# A minibinder against a Virgibacillus response regulator

The starting design is a 67-residue minibinder that lays its first helix across a response regulator from an unclassified Virgibacillus.

Target sequence: MQKKILVVDDQAGIRLLLTDLFTSKGYHVTTATTGKEALDIINTNPFHLIIVDYRLPIFNGTEILDQLHQNEREIPAFLMSGFEESIREEAAQYSQVKAVLTKPFDVEEMVELVKSVIG

Starting design: QRRISARAFAALYQQYYRRVKSGKVPPSPDFGDLSPDEFVRLLGDEANSPFLPEEVRAEIRAFLAAQ

The two are predicted to dock like this:
């Protein structure tokens, strides 16, 4: 069974990088550019992992996680942050957050983390 | 027609990460907006880097030569 990843980031280069990377590793990758789009996609599609940028248009990536929790849709998540953002204390409040990655991130580490969480 | 492969794009992003981590290059928020081809044009001088696989280096050199 092919594992499914949702990538939520408003930066086209990041979405393409992660799509190309994980598709080449045998995952199915869907992308979203906003929290609203991400929630709409999750509402109609199952995912094994969500990789979400903390800073999104309209609301933060943790607001996506809040909505998923309220709807009993807890999916493992990675949060991405900018190099000047300290989000680890906030991220620690979310049990579904399995990793926090600072941009630029270690590509090899990202691959290993995804494999460790969803296979 | 020429598109940078997923392998080359990931390898160059990894190089960018290493250069930022080592303090050689400041991080830039705008790099996330670049297309793979724009990313290669900006960072493709790494084609001579011994840290990249030879196939990746050859692809980057061919892409840049066609520009």

Along binder helix 1, A6, F9 and Y13 cover a helical patch containing target I14, L17 and D20. Binder Y13, Q14, Y16, Y17, R18 and V20 face the target stretch from P104 to E108. Further along the binder, P27 and P29 lean on target F83, G32 meets the backbone of target G13 and I14, and P36 rests on target L16.

Every structure and binding effect here is computed, with nothing measured. Each candidate mutates the parent sequence, meaning the best design so far.

## Polar contacts and helix 2

The first candidate carries Q14E in helix 1. The glutamine hydrogen bonds to target D106 and the backbone of V107, and lies against E108. Q14E seems to diminish predicted affinity sharply, so the parent sequence stays. Both hydrogen bonds vanish, and the glutamate sits near target E108, where like charges probably repel.

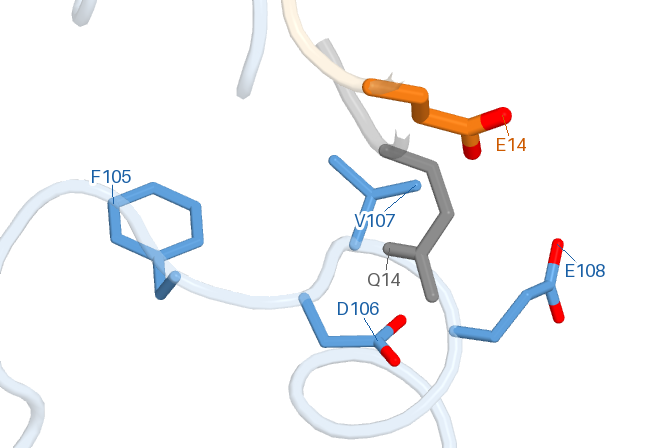
Q14E beside target F105, D106, V107 and E108, with the old side chain gray, the new one orange and target residues blue. In every panel, a dashed line is a polar contact in that particular model; the text counts only contacts that most of the models share.

G32T replaces the helix 2 glycine whose backbone hydrogen bonds to target G13 and I14. Looking at G32T, the predicted binding verdict is unfavorable. Threonine only grazes target Q11, and binder P29 loses its backbone bond to that residue. A side chain here may disturb the close approach of the two backbones.

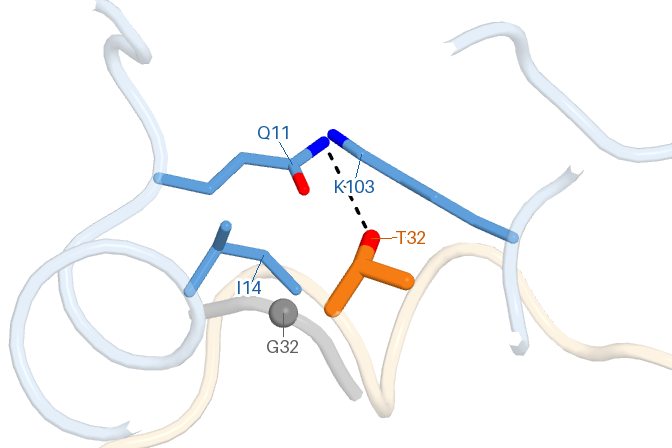
G32T with target Q11, I14 and K103.

F31I changes the neighboring residue, which has no lasting contact with the target. As far as binding the target goes, F31I is predicted to be beneficial, and it enters the parent sequence. Isoleucine does not engage the target either, so contacts leave the gain unexplained.

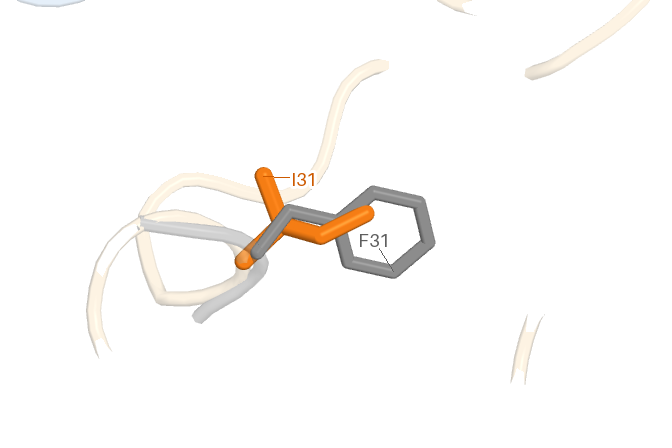
F31I, with no target residue near enough to draw.

## Helices 1 and 2 across the target face

Y16M, R18L and D33L come together. Binder Y16 rests on target P104, R18 forms a salt bridge with target E108, and D33 brushes target Q11 and G13. The trio seems to diminish modelled affinity severely, and the binder has no reliable placement. Losing the ring or the charge pair could be responsible, but the effects cannot be separated.

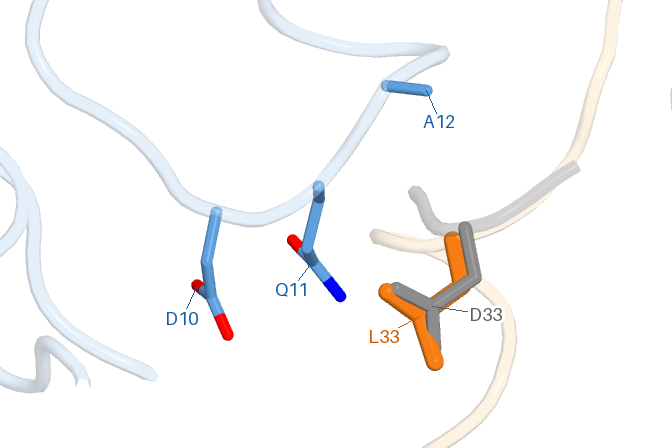
D33L laid onto the parent's pose, near target D10, Q11 and A12.

The next candidate combines A10V, R19F and P29N. Binder A10 just reaches target L17 and V107, R19 has no regular partner, and the P29 backbone bonds to target Q11. Looking at this set, the computed binding verdict is favorable, and all three are carried forward. V10 nestles against target L17, D20 and L21, while F19 stays uninvolved. N29 keeps the Q11 bond, lies against target F83 and hydrogen bonds to its backbone. Either fuller packing or the added bond could contribute.

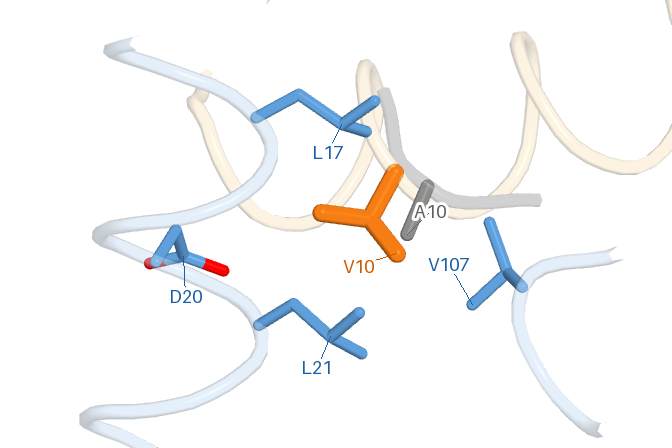
A10V among target L17, D20, L21 and V107.

R7D, V25G and G32P follow. Binder R7 skims target D20, loop residue V25 makes no consistent contact, and G32 now bonds only to the backbone of target G13. For target binding, the combination is predicted to be strongly detrimental. None of the new residues holds the target, binder P27 leaves target F83, and N29 loses both hydrogen bonds. Although binder Y13 gains a bond to the target F105 backbone, the loop and helix 2 appear to be unseated.

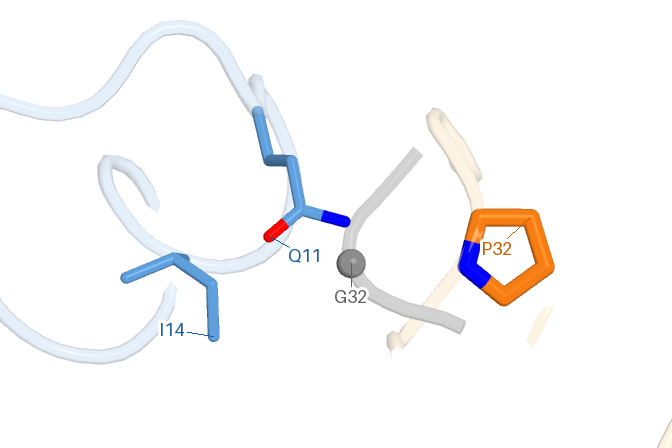
G32P near target Q11 and I14.

F9Y, Y13F and G32R span both helices. Binder F9 covers target G13, L16 and L17, Y13 lies against target I14, L17, P104 and F105, and G32 makes its backbone bond. Together they seem to diminish predicted affinity greatly. No trustworthy pose emerges, so an added hydroxyl, a removed hydroxyl and a bulky arginine all remain suspects.

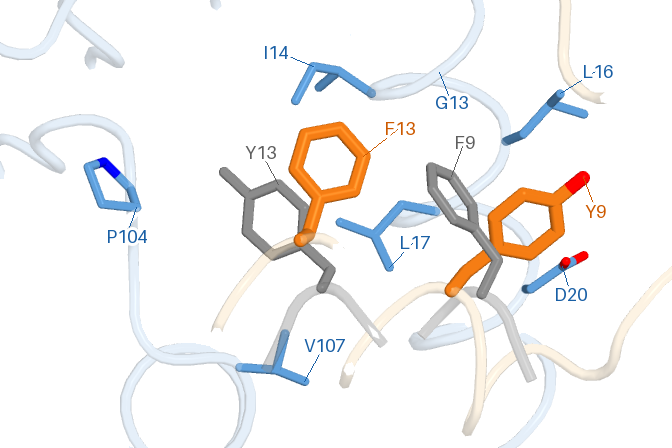
Y13F and F9Y with target G13, I14, L16, L17, D20, P104 and V107.

G32P now appears alone, again replacing the glycine bonded to target G13. Here the predicted binding verdict is unfavorable. Proline nevertheless sits against target Q11 and I14, with backbone bonds modelled to G13 and I14, so the contacts do not explain the loss. Since threonine also falls short, the site may prefer a backbone shape that glycine adopts most easily.

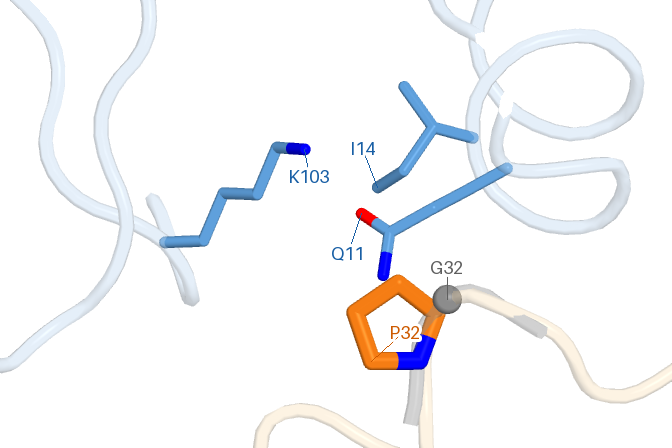
G32P with target Q11, I14 and K103.

## Helix 1 between target L17 and the P104 loop

Y13W, Q14K and Y17H alter the middle of helix 1. Binder Y13 bridges the target's helix and loop, Q14 bonds to target D106 and V107, and Y17 covers target P104, F105 and D106. As far as binding goes, the set is predicted to be roughly neutral, and it is not adopted. W13 keeps the tyrosine's contacts, adding target V107 and a bond to the F105 backbone. K14 trades its hydrogen bonds for a salt bridge with target E108, and H17 misses target P104. Gains and losses may cancel.

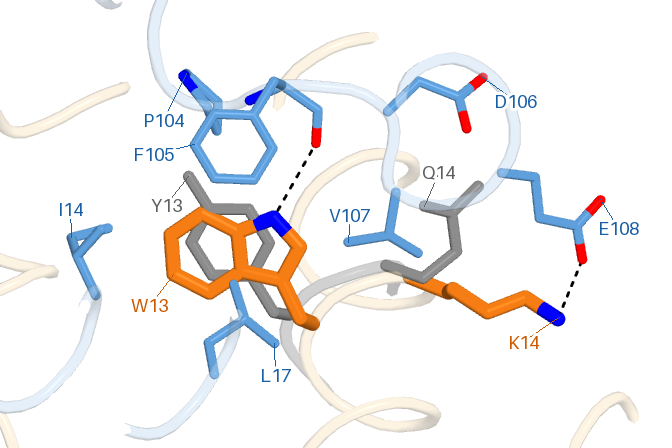
Y13W and Q14K with target I14, L17, P104, F105, D106, V107 and E108.

Y16T exchanges the ring resting on target P104 for a short, branched side chain. It seems to diminish computed affinity substantially. Threonine makes no stable contact, and binder V10 slips off target L21. Aromatic rings stack well on proline, and threonine is probably too short to substitute.

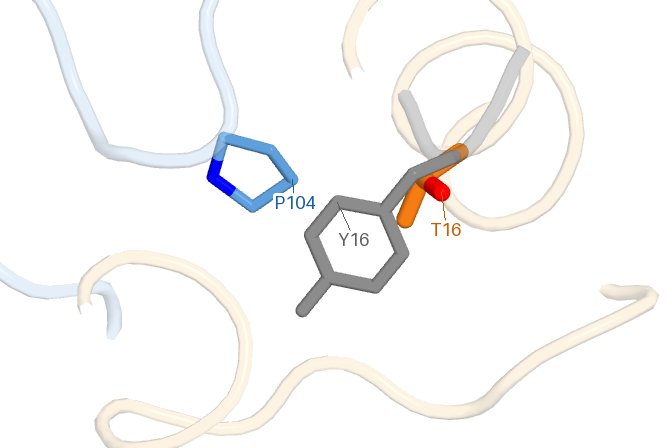
Y16T beside target P104.

F9N, R18W and L34Q are next. Binder F9 lies over target G13, L16 and L17, R18 by now only grazes target E108, and L34 brushes target G13. Looking at these three, the modelled binding verdict is very unfavorable. The binder finds no convincing position. A small polar residue facing the target's leucines is a plausible cause, though it is not isolated.

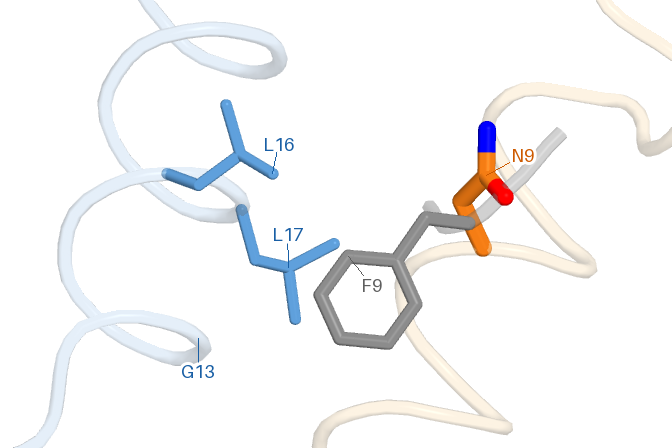
F9N with target G13, L16 and L17.

Y13R puts arginine in place of the ring that spans target I14, L17, P104 and F105. For binding the target, Y13R is expected to be highly detrimental. The complex cannot be modelled with confidence. This nonpolar surface probably suits an aromatic ring, whether tyrosine or tryptophan, and offers little to offset a buried charge.

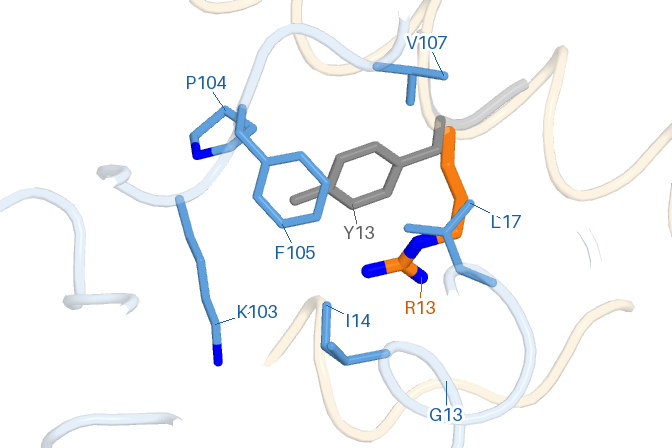
Y13R laid onto the parent's pose, with target G13, I14, L17, K103, P104, F105 and V107.

F9Y returns with Y16K and D33E. Binder F9 meets target G13, L16 and L17, Y16 meets target P104, and D33 lightly touches target Q11. The group seems to diminish predicted affinity steeply, leaving no dependable pose. Given Y16T, losing that ring could be enough, so the effect of F9Y remains unknown.

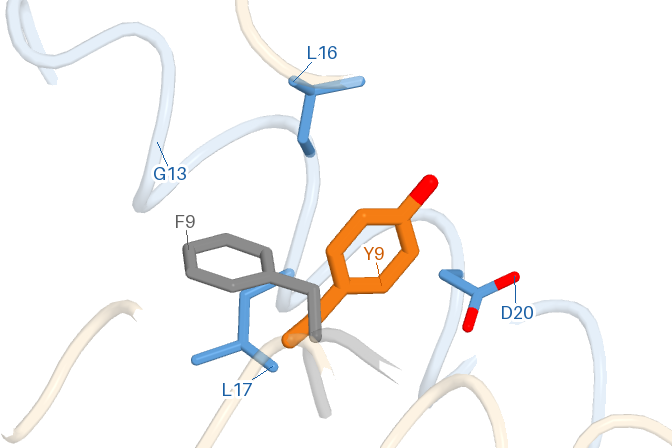
F9Y with target G13, L16, L17 and D20.

Q14W replaces the glutamine bonded to target D106 and the V107 backbone. Looking at Q14W, the predicted binding verdict is strongly unfavorable. With the binder's position uncertain, no new contacts can be assigned. A rigid indole probably fits poorly where glutamine, or lysine in its earlier combination, can reach a polar partner.

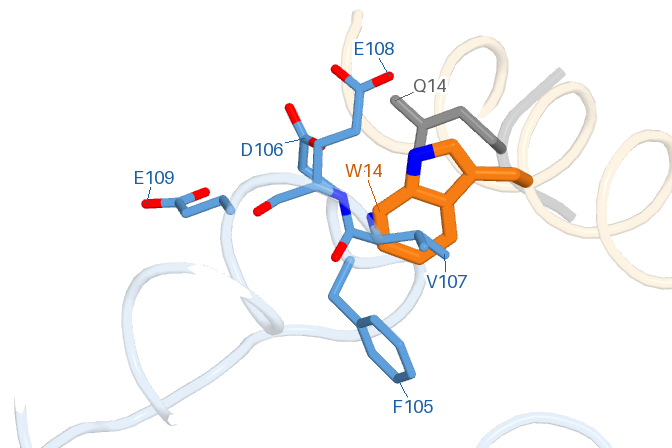
Q14W laid onto the parent's pose, with target F105, D106, V107, E108 and E109.

## The target's leucine patch and the binder's periphery

F9V, R18Q and G32A make up one candidate. Binder F9 covers target G13, L16 and L17, R18 skims target E108, and G32 bonds to target G13. As far as binding goes, the set is computed to be severely detrimental. V9 scarcely reaches target L17 and D20, Q18 has no steady partner, and A32 leans on target Q11 without the backbone bond. Binder V10, Q14 and N29 each lose a contact too, suggesting a broad loosening that cannot be assigned to one mutation.

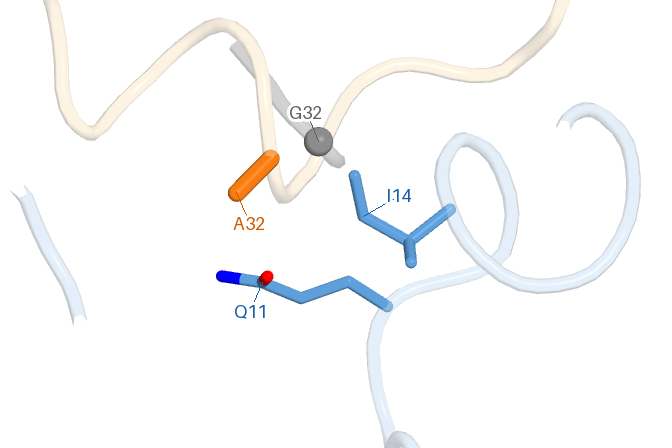
G32A beside target Q11 and I14.

V10A restores the starting alanine where valine contacts target L17, D20 and L21. The reversion seems to diminish predicted affinity, so valine stays. Alanine only brushes target L17, L21 and V107. This isolates a contribution from V10, probably through filling space beside the leucines, while leaving the roles of F19 and N29 open.

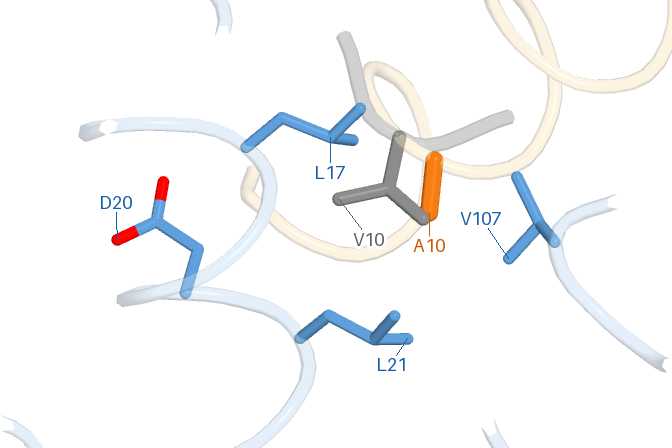
V10A among target L17, D20, L21 and V107.

F51D changes a binder loop residue with no persistent target contact. Looking at F51D, the predicted binding verdict is favorable, and it joins the parent sequence. Aspartate also stays off the target, so the contacts offer no explanation. A polar residue may simply suit this loop better.

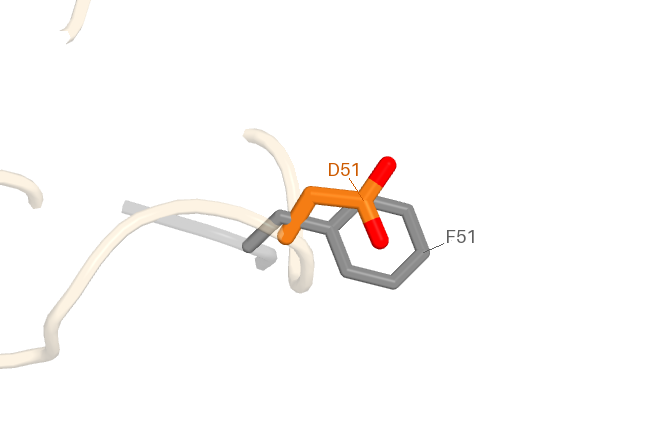
F51D, with no target residue within drawing range.

## The whole interface

The best design carries A10V, R19F, P29N, F31I and F51D. It has a confidently modelled interface and is predicted to bind far better than the starting design.

Best sequence: QRRISARAFVALYQQYYRFVKSGKVPPSNDIGDLSPDEFVRLLGDEANSPDLPEEVRAEIRAFLAAQ

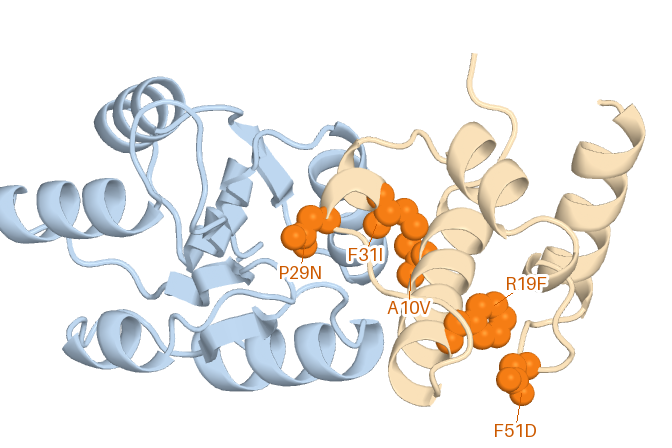
The whole final complex, with the target pale blue, the binder pale orange and side chains that differ from the start as orange spheres.

The predictions favor a helix 1 with a broad nonpolar face. They prefer valine over alanine at binder position 10, against target L17 and L21, and aromatic rings at 13, between target I14 and F105, and at 16, on target P104. F9 and Y17 extend this face, although both are varied only alongside other mutations. At position 14 they favor glutamine bonding to target D106 and V107, with lysine tolerated in one combination.

In helix 2 they favor glycine at 32, close against the backbone of target G13. Binder N29 adds a bond to target F83, though its separate value is untested. Away from the contacts, binder I31 and D51 each improve predicted binding for reasons that remain unclear.

The predictions argue against an acidic or very bulky residue at binder position 14, arginine at 13, a short side chain at 16, and replacing the glycine at 32.